The target is the Tex-like protein domain-containing protein: MDIIKILQEELGIRRGQVETTIKLIDEGNTIPFIARYRKEMTGSLDDETLRNFHERLLYLRNLEERKEAIKKNIEEQGKLTKELAKQIEEAKTLVAVEDLYRPYKQKNVPEL

The starting nanobody, numbered sequentially along its chain: QVQLQESGGGLVQAGGSLRLSCTTSGFTSSFLILSWFRQAPGEEREFVGRIFRSGGSSRYADSVKGRFTISRDNAKNTFYLQMNSLKTEDTAVYYCAALSRTTVDFYWGQGTQVTVSS

Structure prediction before any mutation:
């Protein structure tokens, strides 16, 4: 998933603005700090835009991580087909990812 | 089902004004971003502007800044594009779009034609 291109399109901002803002966040800067003290670096993104950028970045990263985690789990069961892997990669929501995973979730097995 | 439907397109003279509406349904409280795009014949779809469903922040393409304004009525699940000082270059099919907090893709309307004559 191309997270940078997705954020460009969703927020209507340039690629350079996305890349710089991701870098600032990943360096540990808070959104209020970026909005006040790094405004020129982001191309003058306001507080509300930066908060929504951060929320979307976290969601998109979580979605990508979840896709990788469930593909690994299904593969370890020997049940990951090419078709299923494609469906997981193409899923557009966490709900869709979890729905694809549901038949493969391992249940607690009582110890004997 | 999420559905978006544009209305208010038509023919208008250059220098005129037009207001487009986008009525939304299905999980509309989860929408984060409300956007307008447009596509002229033979061109790629281009960003026009967006607002947040709950906030006041807006962003517009340079070509429409100062002339176009997006507004919303969340109680009616409707958002608008007010287009002023229209130019022949604004002729396009206009699409409304909404982004849910829980998806990676916009939901799209079917488009409405806006034609600006000289």
């Amino acid at each position: 998933m191309d997270i940078i291109k997705i954020l460009q399109e969703e927020l209507g901002i340039r690629r350079g603005q996305v890349e710089t803002t991701i870098k600032l966040i990943d360096e540990g800067n808070t959104i209020p700090f970026i909005a006040r003290y790094r405004k020129e670096m982001t191309g003058s993104l306001d507080d509300e835009t930066l908060r929504n950028f951060h929320e979307r970045l976290l969601y998109l990263r979580n979605l990508e991580e979840r896709k990788e985690a469930i593909k690994k789990n299904i593969e370890e069961q020997g049940k990951l087909t090419k078709e299923l892997a494609k469906q997981i990669e193409e899923a557009k929501t966490l709900v869709a990812v979890e729905d694809l995973y549901r038949p493969y979730k391992q249940k607690n097995v009582p110890e004997l | 089902q999420v559905q978006l439907q544009e209305s208010g397109g038509g023919l208008v003279q250059a220098g005129g004004s037009l207001r487009l509406s986008c009525t939304t349904s299905g999980f509309t409280s989860s929408f984060l971003i409300l956007s307008w795009f447009r596509q002229a014949p033979g061109e790629e779809r281009e960003f026009v502007g967006r607002i947040f469903r709950s906030g006041g922040s807006s962003r517009y393409a340079d070509s429409v800044k100062g002339r176009f304004t997006i507004s919303r009525d969340n109680a009616k699940n409707t958002f608008y594009l007010q287009m002023n000082s229209l130019k022949t270059e604004d002729t396009a099919v206009y699409y409304c779009a909404a982004l849910s907090r829980t998806t990676v893709d916009f939901y799209w309307g079917q488009g409405t034609q806006v034609t600006v004559s000289s």

All structures and binding effects described here are computed, not measured at the bench.

## Variant 1: T102→E

The T102→E variant, altered in CDR3, is predicted to bind far less tightly than the starting design, our baseline. The threonine's backbone hydrogen-bonds to target Y59, whereas the glutamate finds no lasting partner. Farther away, binder G55 and G56 lose their backbone bonds to target E48, and framework F37 meets target E9. Such scattered changes suggest that the whole nanobody has shifted. We keep T102.

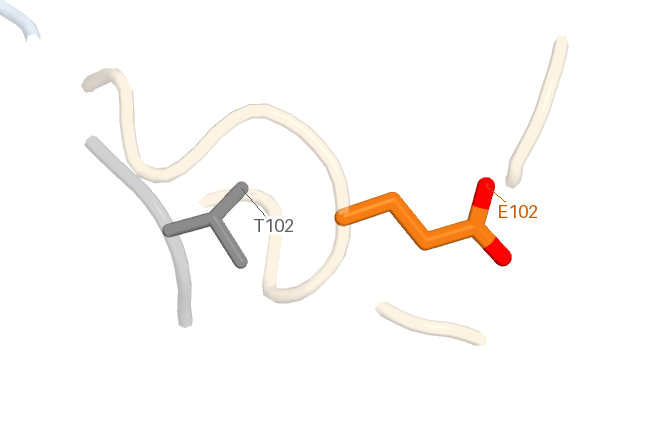
T102→E, with the old binder laid onto the new pose, the old side chain gray and the new one orange; target residues, blue in close-ups, are too distant to appear here. Here and below, any dashes link polar atoms that lie close in one sampled model; the text counts only contacts that most of the models share.

## Variant 2: I33→H + S57→K

I33→H + S57→K makes predicted binding much weaker. In the baseline, I33 of CDR1 rests against target E10. S57 of CDR2 hydrogen-bonds to target D46 and T49, and lies against target E48, to which its backbone also bonds. The variant cannot be placed reliably on the target, so we have no new contacts to read and cannot divide the blame. Neither substitution is kept.

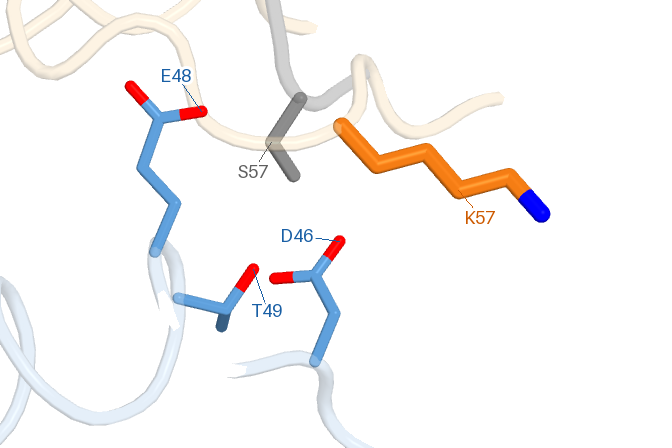
S57→K, with the variant laid onto the earlier design's pose beside target D46, E48 and T49.

## Variant 3: S57→H

S57→H leaves the nanobody's predicted hold far looser than the baseline's. No trustworthy pose emerges, this time with only the CDR2 serine changed. Serine holds its hydroxyl close to the main chain, letting the loop approach target D46, E48 and T49 closely. An imidazole ring probably needs more room than that arrangement allows.

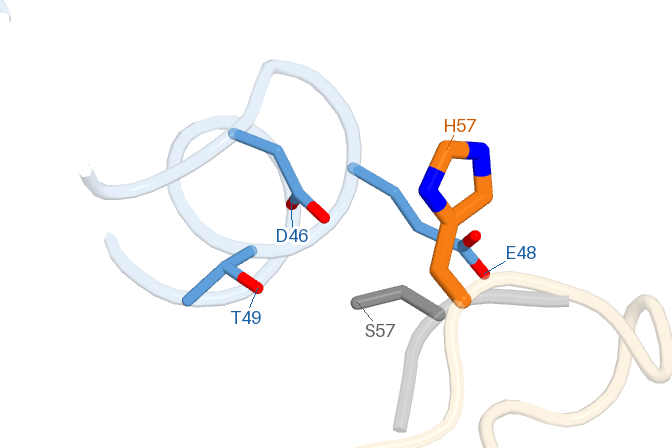
S57→H beside target D46, E48 and T49.

## Variant 4: S54→K

S54→K: a much worse binder, by prediction. This CDR2 position only grazes target E48, whether it carries serine or lysine, so the added positive charge earns no salt bridge. Neighbouring binder G55 loses its backbone bond to E48, while binder T102 settles against target Y59. These small changes do not explain so large a loss. S54 stays.

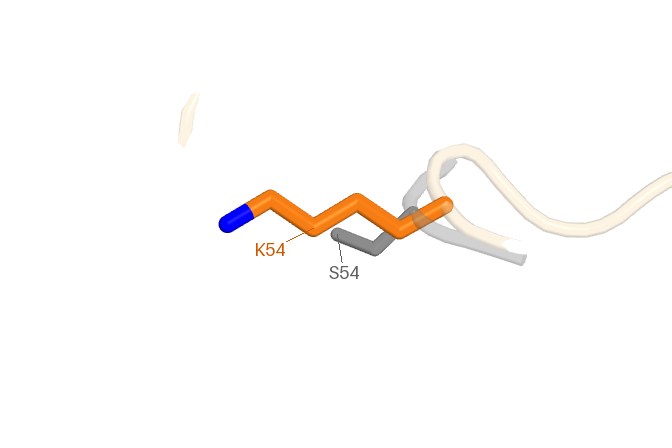
S54→K, with no target residue near enough to be drawn.

## Variant 5: S57→N

S57→N greatly weakens computed binding. Asparagine can both donate and accept hydrogen bonds, so on paper it might take over the serine's bonds to target D46 and T49. Yet the complex has no dependable geometry. Polarity is apparently not enough here, and even an amide may be too long. The starting design remains the baseline.

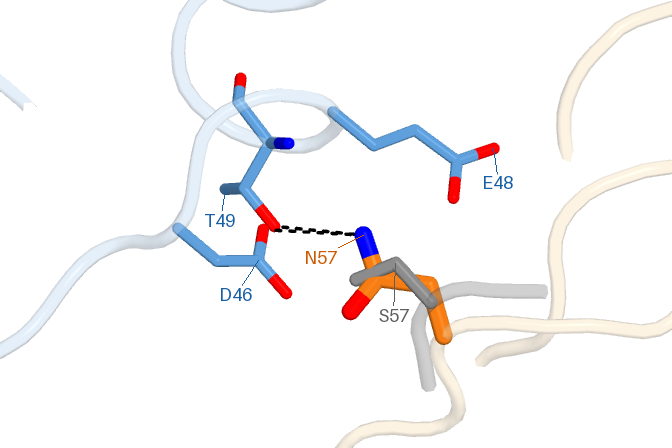
S57→N with target D46, E48 and T49.

## Variant 6: T102→F + V104→Y

The T102→F + V104→Y variant is expected to bind far less tightly than the baseline. In CDR3, V104 normally sits against target L60 and K92 and pairs its backbone with that of K92. Tyrosine gives this up to lie on target Y59 and hydrogen-bond to target E55. The phenylalanine, meanwhile, loses the threonine's backbone bond to Y59 and gains nothing stable.

Contacts elsewhere rearrange much as they do with T102→E, hinting at a similar shift, though either aromatic could contribute. Both are dropped.

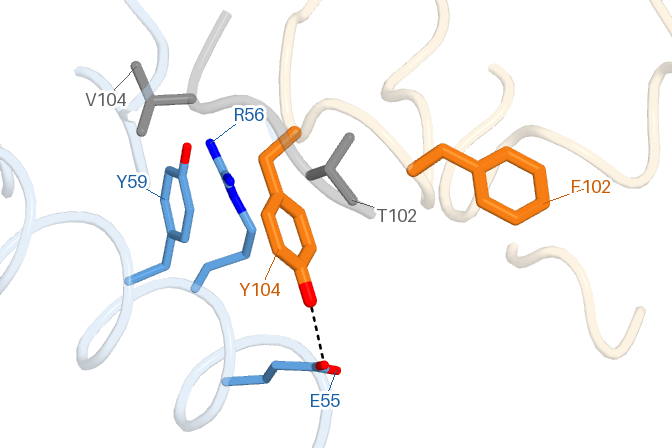
T102→F + V104→Y, with the old binder laid onto the new pose near target E55, R56 and Y59.

## Variant 7: G56→Y + L99→I

G56→Y + L99→I makes modelled binding much weaker. In CDR2, the backbone bonds from G55 and G56 to target E48 disappear, and the tyrosine merely brushes that glutamate, although binder S54 picks up a bond to it. In CDR3, isoleucine keeps the leucine's contact with target E10 but not with target R56, and binder T103 releases the backbone of target K92. Glycine may permit a turn that tyrosine strains, but the two substitutions cannot be judged separately. Neither goes forward.

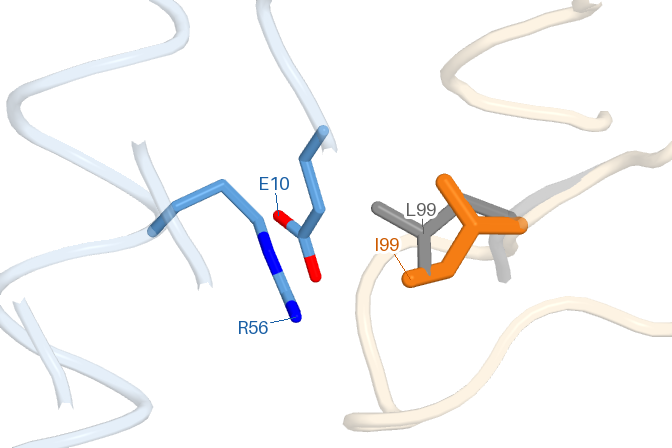
L99→I with target E10 and R56.

## Variant 8: T103→R

T103→R leaves the predicted hold on the target tighter than the baseline's. This CDR3 position keeps its backbone bond to target R56, and trades the threonine's hydrogen bond to the backbone of target K92 for packing against K92 and its neighbour T93. No salt bridge appears, so the benefit probably comes from arginine's length, which lets it lie along that target loop.

In CDR2, R50 now rests on target L11, and S54 replaces G55 in bonding to target E48. This variant becomes the baseline.

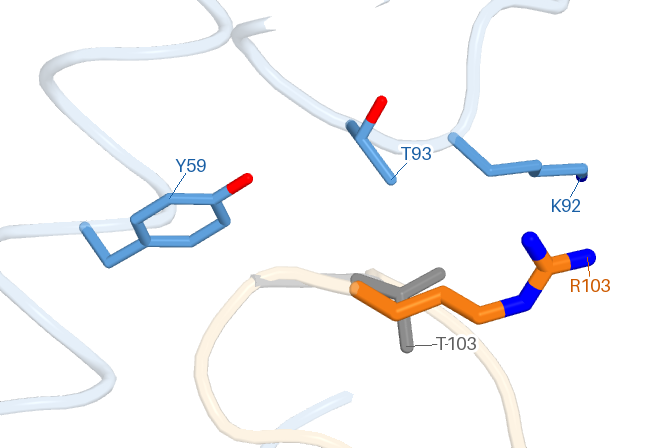
T103→R with target Y59, K92 and T93.

## Variant 9: S57→Q

S57→Q: a worse binder than the new baseline, as computed. Here we do get a pose, and in it the glutamine only skims target D46, with the serine's bonds to target D46, E48 and T49 all gone. Binder R50 also comes off target L11, while binder L32 reaches target N52. As with histidine and asparagine, the likely trouble is a side chain too large for the site.

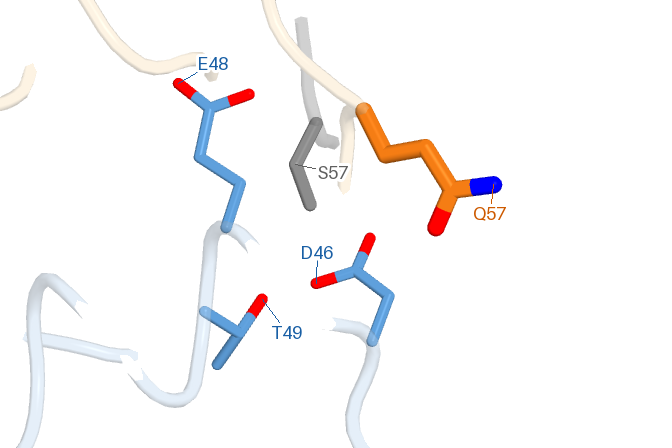
S57→Q next to target D46, E48 and T49.

## Variant 10: R103→S

R103→S is predicted to weaken binding. The backbone bond to target R56 survives, but serine does not pack against target K92 and T93, and binder R50 loses its packing against target L11. This supports the idea that reach is what arginine contributes, and we retain it.

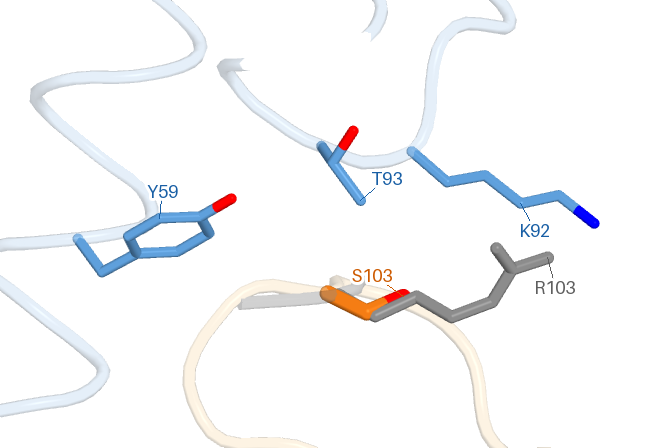
R103→S with target Y59, K92 and T93.

## Variant 11: D105→E

Taken alone, D105→E gives a variant predicted to bind far less tightly than the baseline. The CDR3 aspartate lies against target K92 and forms a salt bridge with it. Glutamate has the same charge but hardly meets the lysine, and binder R103 loses its own contact with K92 too. The extra methylene seems to misplace the carboxylate and unsettle the packing around it. D105 stays.

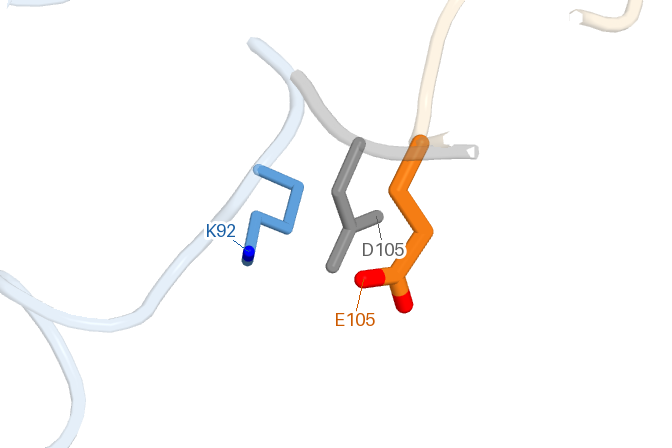
D105→E beside target K92.

## Variant 12: V104→E

V104→E makes computed binding weaker. The valine's packing and backbone pairing with target K92 both vanish, and the glutamate lies against target T93 instead. A carboxylate is costly to shield from water, so it plausibly avoids the spot that suits valine and pulls the CDR3 backbone along with it. The baseline is unchanged.

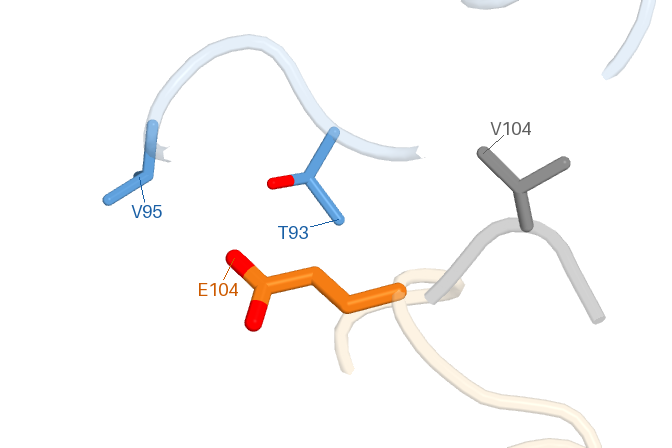
V104→E, with the old binder laid onto the new pose near target T93 and V95.

## Variant 13: R103→P + V104→A

R103→P + V104→A leaves the modelled grip far looser than the baseline's. Proline touches target T93 but lacks the arginine's backbone bond to target R56, and alanine ends up on target Y59, with neither engaging target K92. The disturbance extends to CDR1, where L32 and I33 leave target R56 and E10, respectively.

Proline's ring restricts the main chain and could reshape CDR3, but this pair does not tell us what either substitution does alone. The variant is set aside.

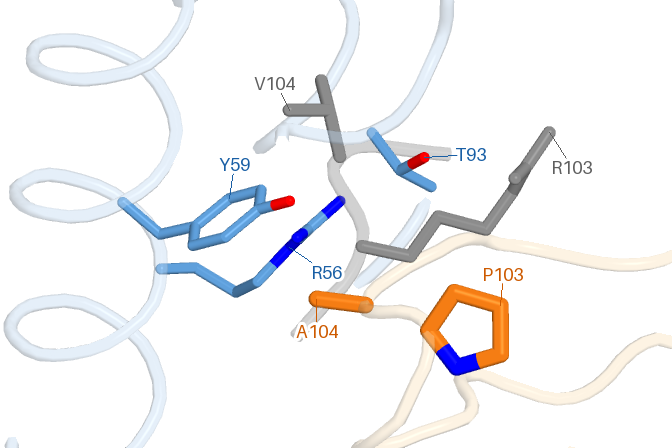
R103→P + V104→A, with the old binder laid onto the new pose near target R56, Y59 and T93.

## Variant 14: L99→V

L99→V: a better binder, according to the prediction. Valine rests on target E10 just as leucine does, so the visible gains lie nearby. The backbone of binder S100 now hydrogen-bonds to target R56, and binder L32 contacts target N52. A shorter side chain at the base of CDR3 may let the loop settle more closely against the target helix. V99 joins R103 in the baseline.

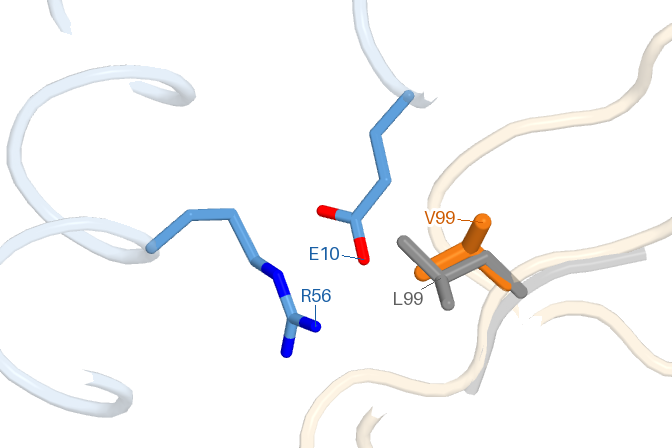
L99→V with target E10 and R56.

## Variant 15: R103→G

R103→G weakens predicted binding. Like serine, glycine preserves the backbone bond to target R56 and forfeits the packing against target K92 and T93. Binder S100 also loses its new bond to R56, perhaps because the loop is more flexible. Added contact between binder R101 and target E55 does not appear to compensate, and R103 stays.

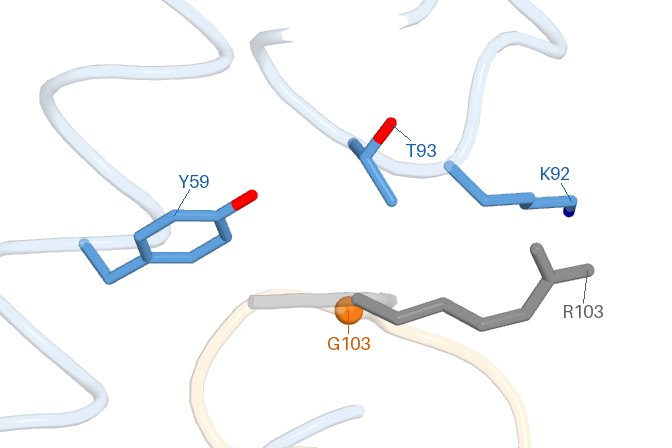
R103→G with target Y59, K92 and T93.

## Variant 16: I33→K

The I33→K variant is expected to bind far less tightly than the baseline. Since this CDR1 isoleucine lies against target E10, one might anticipate a salt bridge from lysine, but no credible placement of the nanobody results. The position may need compact, nonpolar bulk more than a complementary charge, though without a pose that remains an inference. We keep I33.

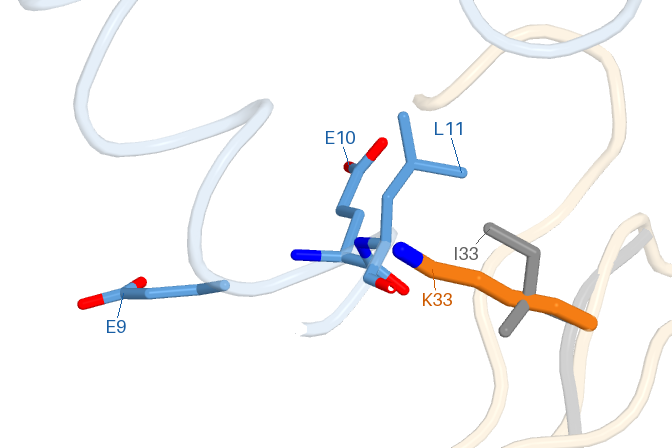
I33→K, with the variant laid onto the earlier design's pose beside target E9, E10 and L11.

## Variant 17: F31→L + V104→A

F31→L + V104→A makes predicted binding stronger. Position 31 in CDR1 has no persistent target contact with either side chain. Alanine at 104 keeps both the packing and the backbone pairing with target K92, which it does not do when proline precedes it.

The contacts are thus unchanged and do not explain the gain. Alanine might fit more easily, or leucine might influence the shape of CDR1, but neither can be credited alone. Both enter the baseline.

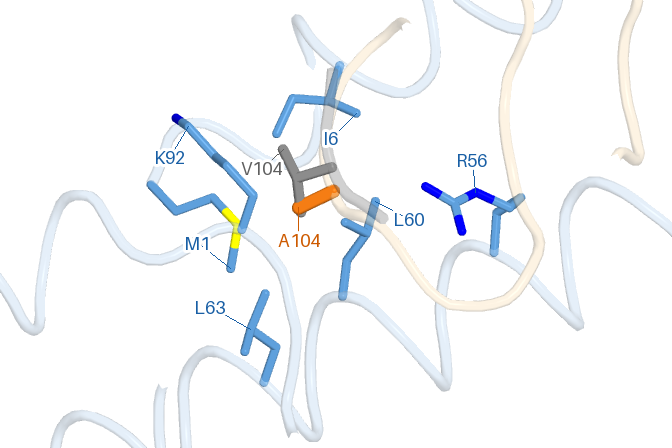
V104→A among target M1, I6, R56, L60, L63 and K92.

## Variant 18: I33→Y + A104→F

I33→Y + A104→F leaves the computed hold far looser than the baseline's. Large rings replace the isoleucine against target E10 and the alanine against target K92, and no reliable complex is obtained. Crowding at either site is plausible, but we cannot say which matters. Both substitutions are discarded.

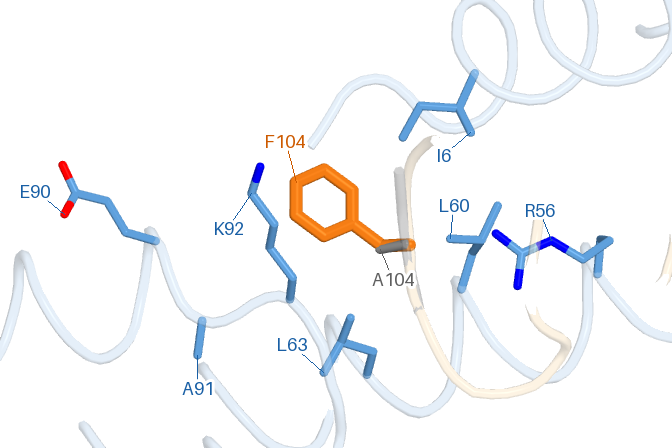
A104→F among target I6, R56, L60, L63, E90, A91 and K92.

## The best design

The best design carries F31→L + L99→V + T103→R + V104→A and is predicted to bind far better than the starting nanobody.

Its sequence: QVQLQESGGGLVQAGGSLRLSCTTSGFTSSLLILSWFRQAPGEEREFVGRIFRSGGSSRYADSVKGRFTISRDNAKNTFYLQMNSLKTEDTAVYYCAAVSRTRADFYWGQGTQVTVSS

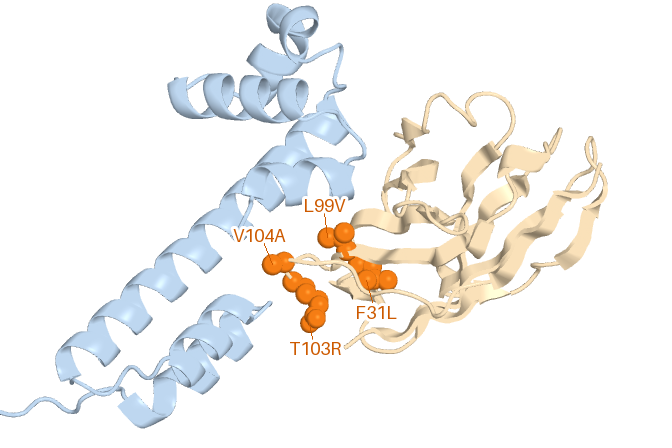
The whole final complex, with the target pale blue, the binder pale orange and the side chains that differ from the start as orange spheres.

## What the target wants

In CDR2, the predictions favor a close approach to target D46, E48 and T49, with serine at 57 and, less certainly, glycine at 56. Around them, binder F52 lies across target L11, E48, T49 and N52, while binder R50 and R59 hydrogen-bond to the backbones of target L11 and G12. These surrounding positions are not varied here, so their preferences are untested. Against target E10, the favored side chains are modest aliphatic ones: isoleucine at binder position 33 and valine at 99.

In CDR3, the main chain carries much of the interface, with residues 100, 101 and 103 bonding to target R56, 102 to target Y59, and 104 to target K92. The predictions favor side chains compatible with that path: threonine at 102, a long arginine at 103 to reach target K92 and T93, a small nonpolar residue at 104, and aspartate at 105.

They argue against enlarging binder residue 57, shortening 103, placing lysine at 33 or 54 merely because an acid is nearby, and placing glutamate at 102, 104 or 105. Proline at 103 and aromatics at 33, 56, 102 or 104 also look unfavorable, though they appear only in paired substitutions. On this surface, predicted binding seems to depend more on side-chain size and undisturbed backbone hydrogen bonds than on added charge.